# Fitting an antibody to a DUF3143 protein

How can one binding surface satisfy both greasy side chains and exposed polar groups? This site on a DUF3143 domain-containing protein from Synechococcales mixes leucine and isoleucine with glutamine, serine and charged residues, across strands and loops. Covering hydrocarbon is generally favorable, but burying a polar group means replacing its hydrogen bonds to water.

Target sequence: MRALETWLADLGAVRSDQDACLWQWSQPLWSAQIRLDQEDLQVIWLQDGATSQRSFPYGLSRLDIEAAMRAGP

Starting antibody Fv: VH: EVQLVQSGAEVKKPGASVKVSCKASGYTFTSLAIHWVRQAPGQGLEWIGGIRPYNGDAFYRRKFQGRVTMTADTSTSTVYMELSSLRSEDTAVYYCARIEKQKRLGFAYWGQGTLVTVSS VL: DVQVTQSPSSLSASVGDRVTITCRSSQSLTIFGILTLLSWYLHKPGKAPQLLIYEASKRASGVPDRFSGSGSGTDFTLTISSLQPEDFATYYCQQSKETPLTFGQGTKVEIK

Here is the predicted structure of the unmutated complex.
Amino acid sequence: MRALETWLADLGAVRSDQDACLWQWSQPLWSAQIRLDQEDLQVIWLQDGATSQRSFPYGLSRLDIEAAMRAGP
Amino acid sequence: EVQLVQSGAEVKKPGASVKVSCKASGYTFTSLAIHWVRQAPGQGLEWIGGIRPYNGDAFYRRKFQGRVTMTADTSTSTVYMELSSLRSEDTAVYYCARIEKQKRLGFAYWGQGTLVTVSS
Amino acid sequence: DVQVTQSPSSLSASVGDRVTITCRSSQSLTIFGILTLLSWYLHKPGKAPQLLIYEASKRASGVPDRFSGSGSGTDFTLTISSLQPEDFATYYCQQSKETPLTFGQGTKVEIK
């Protein structure tokens, strides 16, 4: 959990003051809400007035997760 | 100050096409999608689709697929919605609209509306 | 697709009345237990719709505090605590979870 939090912070995501498992990651053309769940990392992208969602098991490499998140919705 | 200013009212015959413009100002035009919503007389609000000006990609509600084309002109900060094969049920006020920002998904900014009348 | 349905379709009320309008979604609009993708609008004939509430409960800029929103999941409420003459209009809820973006059928609030 701490290693994941450091990784998210290094990406530029910001942890919620109200929920330590919830992170926000803003990009020029979209924003994302990221939840650190028990067995996976859940991502919701907000773009163009709607959302899309994907879950990433923690068994995936961080490079693969980062690439998928940066590709956006 | 964000503003969306639409072209004027149109009267069309069935089978014709109409092209409504929406000129945006007060923000970086390419940063956010512009959506289109209509209201027919006695009916509620109906989402038609939208366009991303930064890459020109448009996305449409299925019922309008094949009849609607949305385009953007970044040099004039203007989006266009063209609706073809008009029918009397296409009579409506057409609005362009934009969210406030990517984090906030309600339509905070609206054009003044364009009445399109399709009469036989 | 996500459908949203309002109740009632219309109502009559007097200035000063408390007015409650409900919106029900065919799917949960609450993401991660905290982000709720529902907006409320006020619409008068001849004018553009006006955003009142975003994220189910947050007032848009410049909206009077007599307007409040509540709810999560599939059930949502717009409340006008003390109806004013300018509040006679049609109100719409709208979901932002997925395209096509969808509006409720509207609730017309009329003077009694």
């Amino acid at each position: 959990m701490r290693a994941l939090e450091t990784w998210l912070a290094d990406l530029g995501a910001v942890r919620s003051d109200q929920d330590a498992c919830l992170w926000q990651w803003s990009q020029p053309l979209w924003s994302a809400q990221i939840r650190l769940d028990q067995e996976d990392l859940q991502v919701i992208w907000l773009q163009d007035g709607a959302t899309s969602q994907r879950s990433f098991p923690y068994g995936l490499s961080r490079l693969d997760i980062e690439a998928a998140m940066r590709a956006g919705p | 100050e964000v503003q969306l200013v639409q072209s004027g009212a149109e009267v069309k015959k069935p089978g014709a096409s109409v092209k409504v413009s929406c000129k945006a100002s007060g923000y970086t035009f390419t940063s956010l999608a512009i959506h289109w919503v209509r209201q027919a007389p006695g009916q509620g609000l109906e989402w038609i689709g939208g366009i991303r000006p930064y890459n020109g990609d448009a996305f449409y509600r299925r019922k309008f697929q094949g009849r609607v084309t949305m385009t953007a002109d970044t040099s004039t900060s203007t989006v266009y919605m063209e609706l073809s094969s008009l029918r009397s049920e296409d009579t409506a006020v057409y609005y362009c609209a934009r969210i406030e920002k990517q984090k906030r998904l309600g339509f905070a900014y609206w054009g003044q509306g364009t009445l399109v009348t399709v009469s036989s | 697709d996500v459908q949203v349905t309002q109740s009632p379709s219309s109502l009559s009320a007097s200035v000063g009345d408390r007015v409650t309008i409900t919106c029900r979604s065919s799917q949960s609009l609450t993401i991660f237990g905290i982000l709720t993708l529902l907006s409320w609008y006020l619409h008068k004939p001849g004018k553009a719709p006006q955003l009142l509430i975003y994220e189910a409960s947050k007032r848009a800029s410049g909206v009077p505090d007599r307007f409040s929103g509540s709810g999560s999941g599939t059930d949502f409420t717009l409340t006008i605590s003390s109806l004013q003459p300018e509040d006679f209009a049609t109100y719409y809820c709208q979901q932002s979870k997925e395209t096509p973006l969808t509006f409720g059928q509207g609730t017309k609030v009329e003077i009694k």

Every structure and binding effect described here is computed, and none is measured. H: and L: mark the antibody's heavy and light chains, while target residues have no prefix. Numbering runs sequentially along each chain. Each round is compared with the parent, the best design so far.

## Round 1

Q: Is H:Lys103Arg with L:Phe32Tyr something I'd regret ordering?

A: Not really; predicted binding is about the same, and the parent stays. Arginine rests against Gln24 as lysine does. The tyrosine keeps Gln42 and Ile44, trading packing against Leu22, Gln33 and Arg35 for contact with Gln53 and a backbone hydrogen bond to Arg35. Nearby, L:Ile34 picks up Gln33 and Arg35, and L:Ile31 reaches Gln53, so the loop seems to redistribute its contacts.

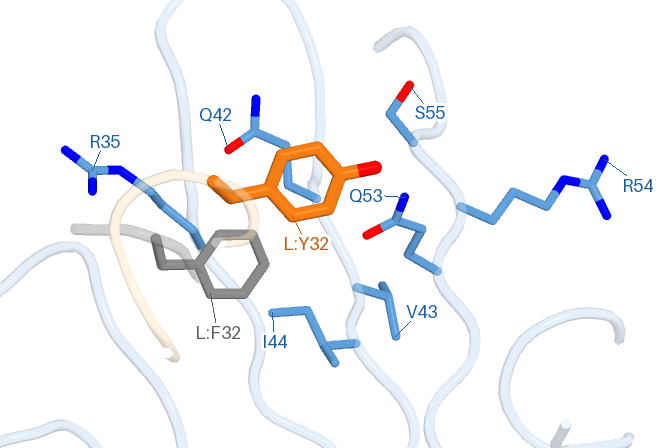
L:Phe32Tyr near Arg35, Gln42, Ile44 and Gln53, with the old side chain gray, the new one orange and target residues blue. These views use one predicted model apiece and draw its polar contacts as dashes; only those that persist from model to model count as bonds in the text.

## Round 2

Q: True or false: H:Tyr54Asn with L:Lys97Gln would cost the antibody some binding.

A: True, predicted binding drops, and neither mutation is kept. In the parent, H:Tyr54 lies against Leu29 and hydrogen-bonds to Gln47, while the backbone of L:Lys97 bonds to Thr51. The variant cannot be placed reliably on the target. Asparagine may be too short to replace the ring, but either mutation could be responsible.

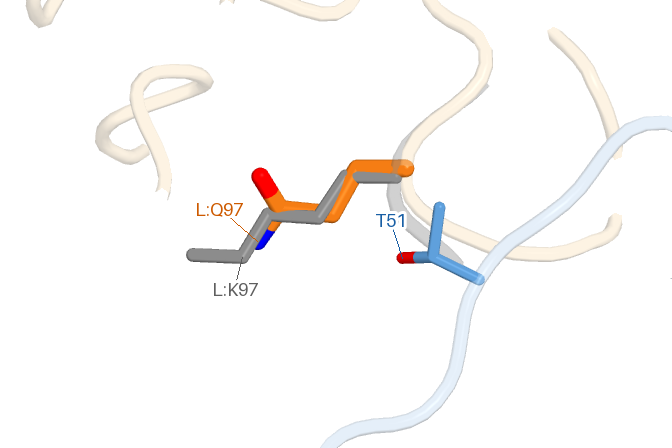
L:Lys97Gln beside target Thr51.

## Round 3

Q: Could L:Leu35Phe with L:Thr99Tyr give a tighter hold?

A: Yes, the modelled hold is tighter, and this becomes the parent. Where threonine only grazes Ala50, L:Tyr99 rests against it and hydrogen-bonds to the backbone of Asp48. L:Phe35, meanwhile, gives up leucine's contact with Leu46 and finds no stable replacement. Tyrosine's longer reach is a plausible benefit, though the pair does not separate the two effects.

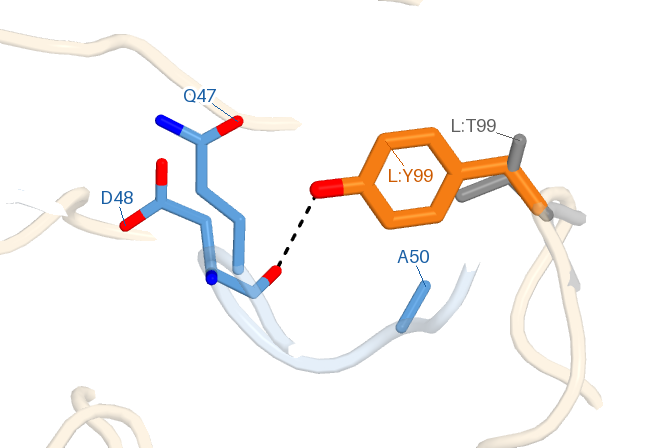
L:Thr99Tyr with target Gln47, Asp48 and Ala50.

## Round 4

Q: H:Arg52Lys with L:Phe32Ser would impair recognition of the target. True?

A: True, predicted recognition is badly impaired, so the parent stands. H:Arg52 forms a salt bridge with Asp48, and L:Phe32 spreads across Leu22, Gln33, Ile34, Arg35, Gln42 and Ile44 of the target. No dependable structure emerges for the variant. Lysine preserves the charge, whereas serine removes a broad hydrophobic face, making the lost ring the likelier cause.

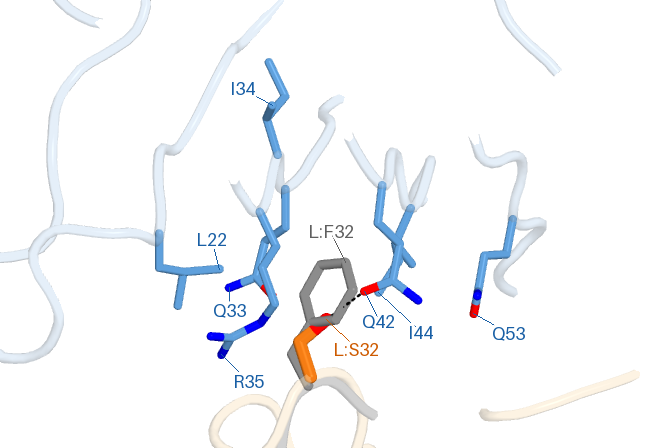
L:Phe32Ser with target Leu22, Gln33, Arg35, Gln42 and Ile44.

## Round 5

Q: If we swap in L:Lys97Ile, does the antibody hold on any differently?

A: Yes, it is predicted to hold far less well, and the mutation is dropped. The parent's hydrogen bonds to Thr51 use the backbone of L:Lys97, which isoleucine also has, so those contacts alone don't explain the loss. Branching close to the backbone might reshape the loop, but the variant's placement is too uncertain to tell.

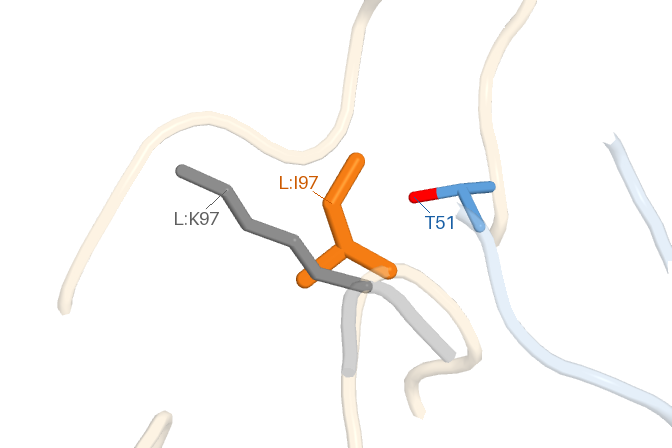
L:Lys97Ile beside target Thr51.

## Round 6

Q: Would I regret ordering L:Ile31Tyr with L:Phe32Val?

A: Probably; computed binding gets worse, and the parent remains. L:Ile31 and L:Phe32 both lean on Ile44, with the phenyl ring also covering its neighbors. The variant reverses the order of branched and aromatic side chains, and its contacts cannot be assigned confidently. Shape and position may matter here as much as overall hydrophobicity.

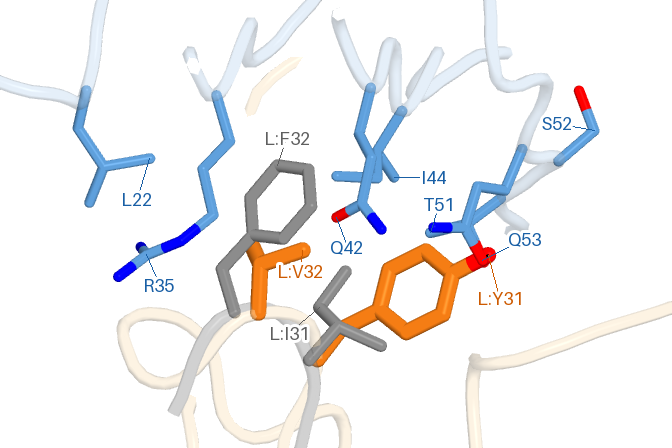
L:Ile31Tyr and L:Phe32Val with target Leu22, Arg35, Gln42, Ile44 and Gln53.

## Round 7

Q: True or false: L:Ile34Met with L:Leu37Arg would sacrifice some binding.

A: True, the predicted loss is large, and both are discarded. In the parent, L:Ile34 touches Leu22 and L:Leu37 touches Thr51. Methionine adds flexibility, and arginine brings a long, charged side chain that could be costly to bury. Without a trustworthy model of this complex, neither can be singled out.

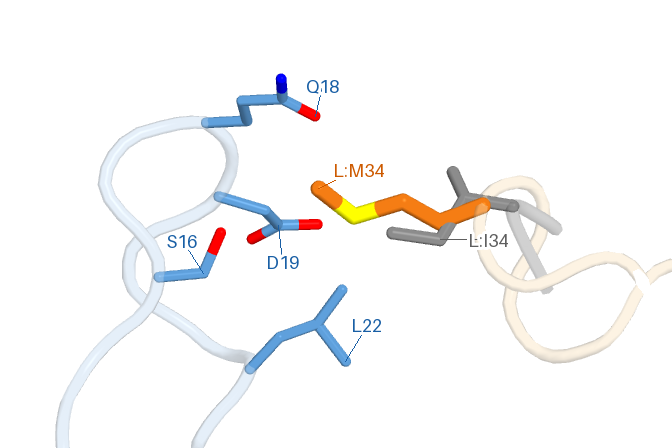
L:Ile34Met with target Ser16, Gln18, Asp19 and Leu22.

## Round 8

Q: Could L:Ser96Arg with L:Tyr99Phe tighten the grip?

A: No, the expected grip is much looser, and the parent is retained. L:Ser96 sits at the fringe of Gly49, Ala50 and Thr51, where arginine may not fit. Phenylalanine lacks the hydroxyl through which L:Tyr99 bonds to the Asp48 backbone. Crowding and a missing hydrogen bond are both plausible, but the variant's binding geometry is unresolved.

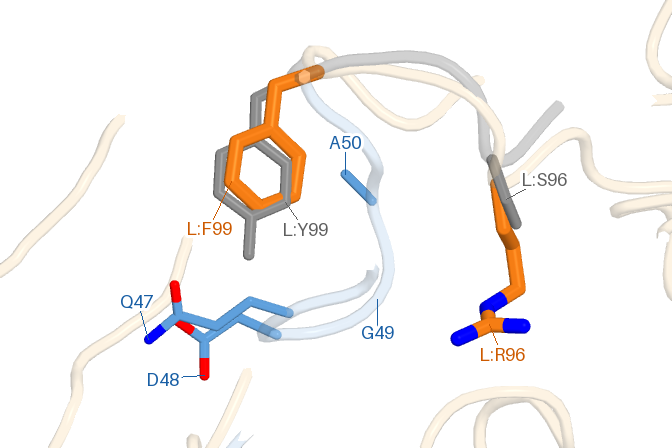
L:Ser96Arg and L:Tyr99Phe with target Gln47, Asp48, Gly49 and Ala50.

## Round 9

Q: H:Lys103Ser with H:Leu105Pro would impair recognition. True?

A: Not true; predicted recognition improves, and both mutations carry forward. Serine, like lysine in this parent, only brushes Gln24, Ser31 and Leu46. Proline keeps leucine's contacts with Leu46 and Gly49 but lets go of Ala50. The contacts don't explain the gain. Proline might steady the heavy chain's third binding loop, or removing lysine's charge might help.

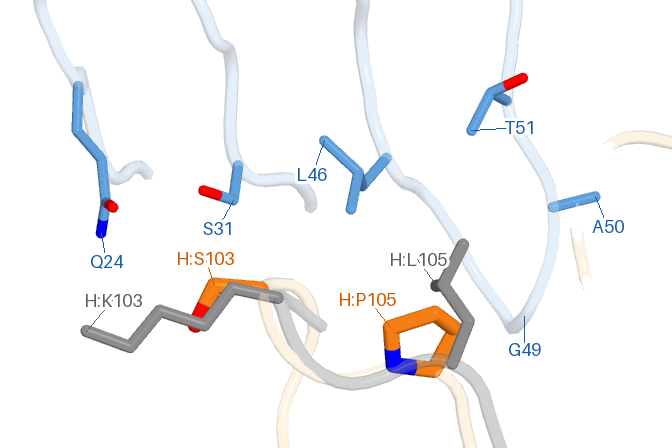
H:Lys103Ser and H:Leu105Pro with target Gln24, Ser31, Leu46, Gly49 and Ala50.

## Round 10

Q: With H:Leu32Tyr and L:Leu101Ile swapped in, does the hold change?

A: Not really; it is predicted to be much as before, so the parent stays. Either residue at H:32 only skims Asp48, and L:Ile101 stays marginally near Gly49 while leaving Ala50. Elsewhere, Gln47 loses its hydrogen bond with H:Tyr54 and its contact with H:Gln102. Both mutated positions appear peripheral enough to tolerate these changes.

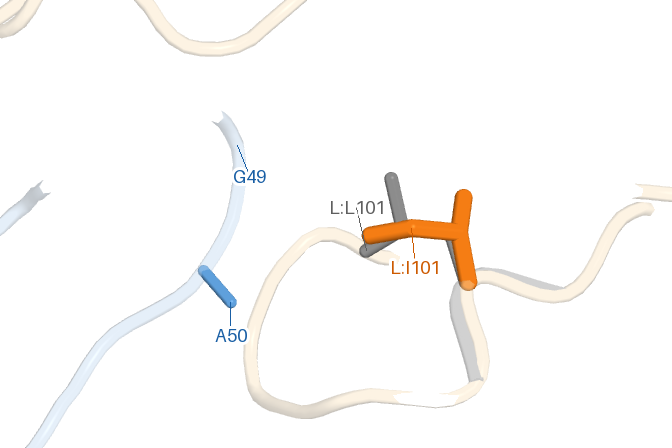
L:Leu101Ile with target Gly49 and Ala50.

## Round 11

Q: Is H:Ile99Pro an order I'd regret?

A: Probably; modelled binding is far worse, and isoleucine stays. H:Ile99 presses against Asp48, whereas proline makes no lasting contact with the target. H:Pro105 also loses its contact with Gly49. Proline restricts the backbone and removes its amide hydrogen, so at this position it may distort the loop as well as shorten the side chain's reach.

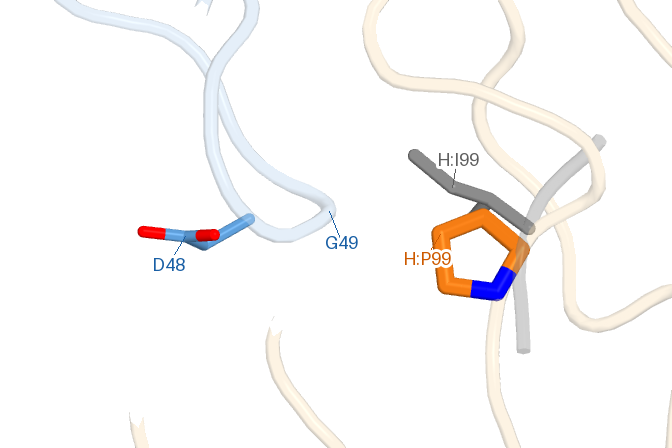
H:Ile99Pro with target Asp48 and Gly49.

## Round 12

Q: True or false: H:Gln102Pro with L:Phe32Met would cost binding.

A: True, predicted binding falls sharply, and neither is adopted. H:Gln102 hydrogen-bonds to the backbones of Leu29 and Asp48 and to the Asp48 side chain. Proline still touches Leu29 and Trp30 but loses those bonds and the Gln47 contact. L:Met32 keeps much of the ring's footprint, leaving target Leu22 and Ile34 while adding Val43 and a backbone bond to Arg35. The lost polar network seems the likelier cause, though it is not tested alone.

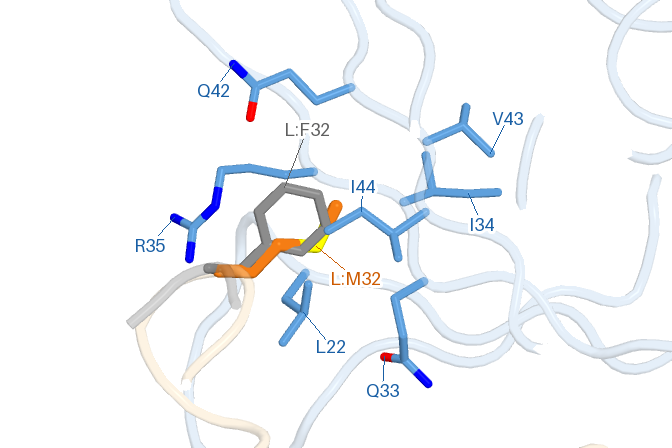
L:Phe32Met with target Leu22, Gln33, Arg35, Gln42, Val43 and Ile44.

## Round 13

Q: Could L:Phe35Leu give the antibody a tighter hold?

A: Yes, the computed hold tightens, making this the parent. Phenylalanine only brushes Gln33, while the restored leucine nestles against Ile44 and Leu46, apparently fitting this hydrophobic patch better. Its neighbors adjust: L:Ile31 and L:Phe32 reach Gln53, L:Ile34 meets Arg35, and L:Phe32 stops packing against Leu22, Gln33 and Arg35. The result also suggests that L:Tyr99 supplies the gain in round 3.

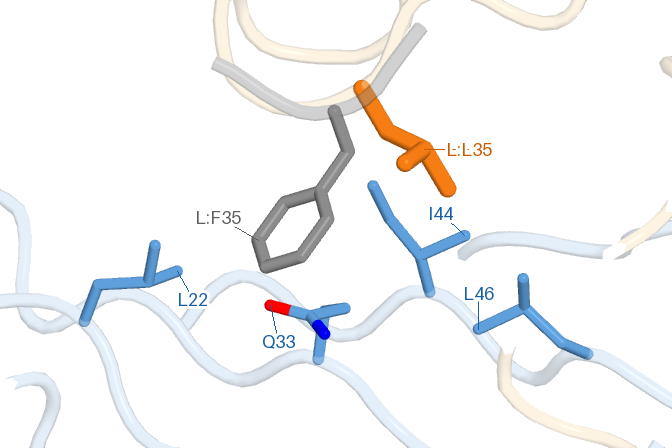
L:Phe35Leu with target Leu22, Gln33, Ile44 and Leu46.

## Round 14

Q: H:Leu32Arg with H:Arg52Lys would impair recognition. True?

A: Not true; predicted recognition stays about steady, and the parent is unchanged. H:Lys52 loses the salt bridge and only grazes Gln47 and Asp48, while H:Arg32, like leucine, scarcely reaches Asp48. A new contact between H:Tyr54 and Asp48, or the extra positive charge nearby, may compensate. This tolerance points further toward L:Phe32Ser as the problem in round 4.

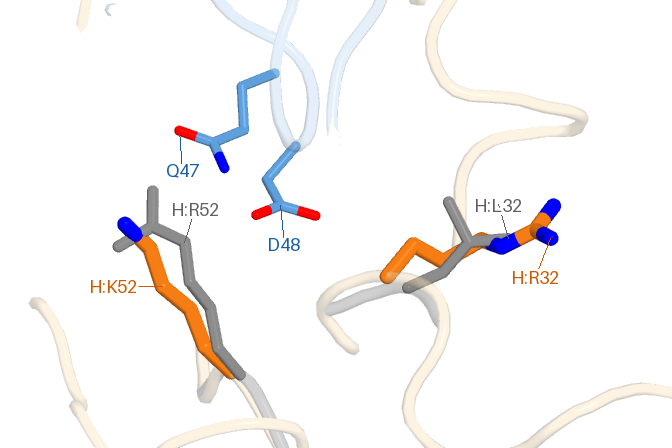
H:Leu32Arg and H:Arg52Lys with target Gln47 and Asp48.

## Round 15

Q: If we swap in H:Ser103Glu and L:Leu37Val, is the hold any different?

A: Yes, the antibody is predicted to hold on better, and both mutations join the parent. Where serine makes only glancing contact, H:Glu103 hydrogen-bonds to Ser26, lies against Ser31 and bonds to it through its own backbone. The smaller L:Val37 largely withdraws from Thr51, which L:Ile31 now touches. Glutamate's length and hydrogen-bond acceptors plausibly suit these serines, though valine may contribute too.

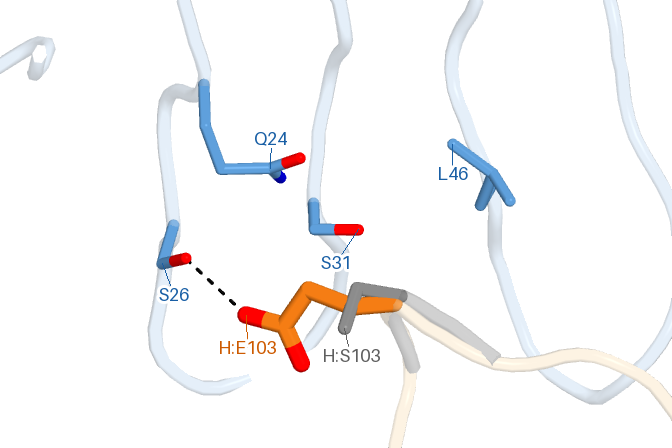
H:Ser103Glu with target Gln24, Ser26, Ser31 and Leu46.

## Round 16

Q: Would I regret ordering H:Ala33Ser?

A: Not really; expected binding is essentially unchanged, and alanine stays. Serine preserves alanine's packing and backbone bond with Asp48 and adds a side-chain hydrogen bond to it, while H:Gln102 loses its packing there. The added bond may merely repay the cost of taking a hydroxyl out of water.

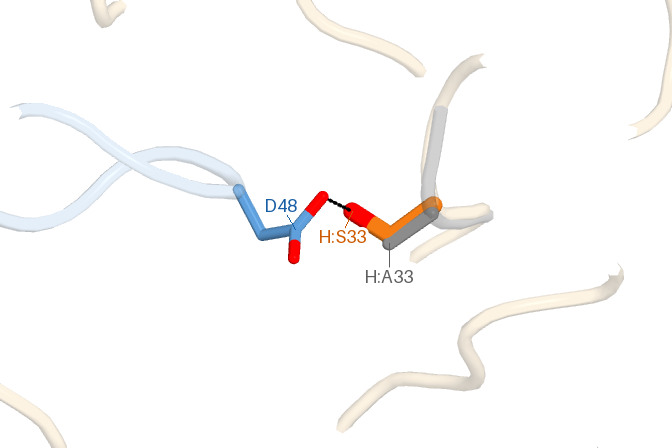
H:Ala33Ser beside target Asp48.

## The resulting design

The best design is the one from round 15, with a confidently modelled interface and far better predicted binding than the start. It carries H:Lys103Glu, H:Leu105Pro, L:Leu37Val and L:Thr99Tyr.

Final sequence: VH: EVQLVQSGAEVKKPGASVKVSCKASGYTFTSLAIHWVRQAPGQGLEWIGGIRPYNGDAFYRRKFQGRVTMTADTSTSTVYMELSSLRSEDTAVYYCARIEKQERPGFAYWGQGTLVTVSS VL: DVQVTQSPSSLSASVGDRVTITCRSSQSLTIFGILTVLSWYLHKPGKAPQLLIYEASKRASGVPDRFSGSGSGTDFTLTISSLQPEDFATYYCQQSKEYPLTFGQGTKVEIK

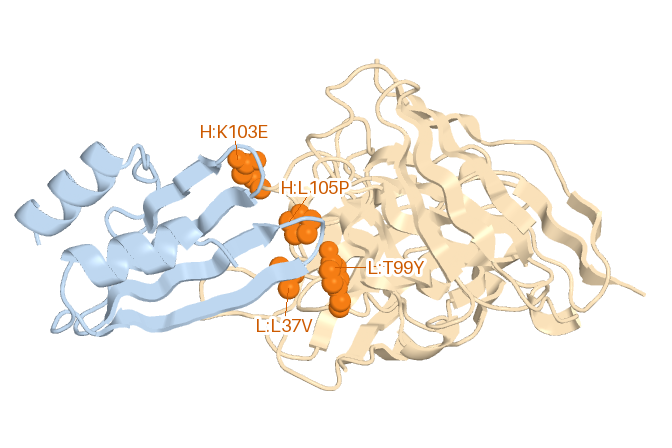
The whole final complex, with the target pale blue, the antibody pale orange and side chains that differ from the start as orange spheres.

## What does this target want from a binder?

The predictions favor surrounding the Asp48 loop with polar partners. H:His35, H:Gln102 and L:Tyr99 bond to its backbone, while H:Ala33 and H:Ile99 fit against it. H:Arg52 adds a salt bridge, although one variant fares similarly without it.

Across the strands, they favor hydrophobic side chains of particular shapes: leucine at L:35 against Ile44 and Leu46, and an aromatic ring at L:32, flanked by L:Ile31 and L:Ile34. Glutamate at H:103, reaching Ser26 and Ser31, and proline at H:105, over Leu46 and Gly49, each belong to a favorable pair. Lysine remains the preferred residue at L:97, whose backbone pairs with Thr51.

The clearest things to avoid, judging by single-mutation predictions, are proline at H:99, isoleucine at L:97 and phenylalanine at L:35. Paired mutations argue less directly against removing the ring at L:32 or H:54, stripping the hydrogen-bonding groups from H:102 or L:99, and placing arginine at L:37 or L:96.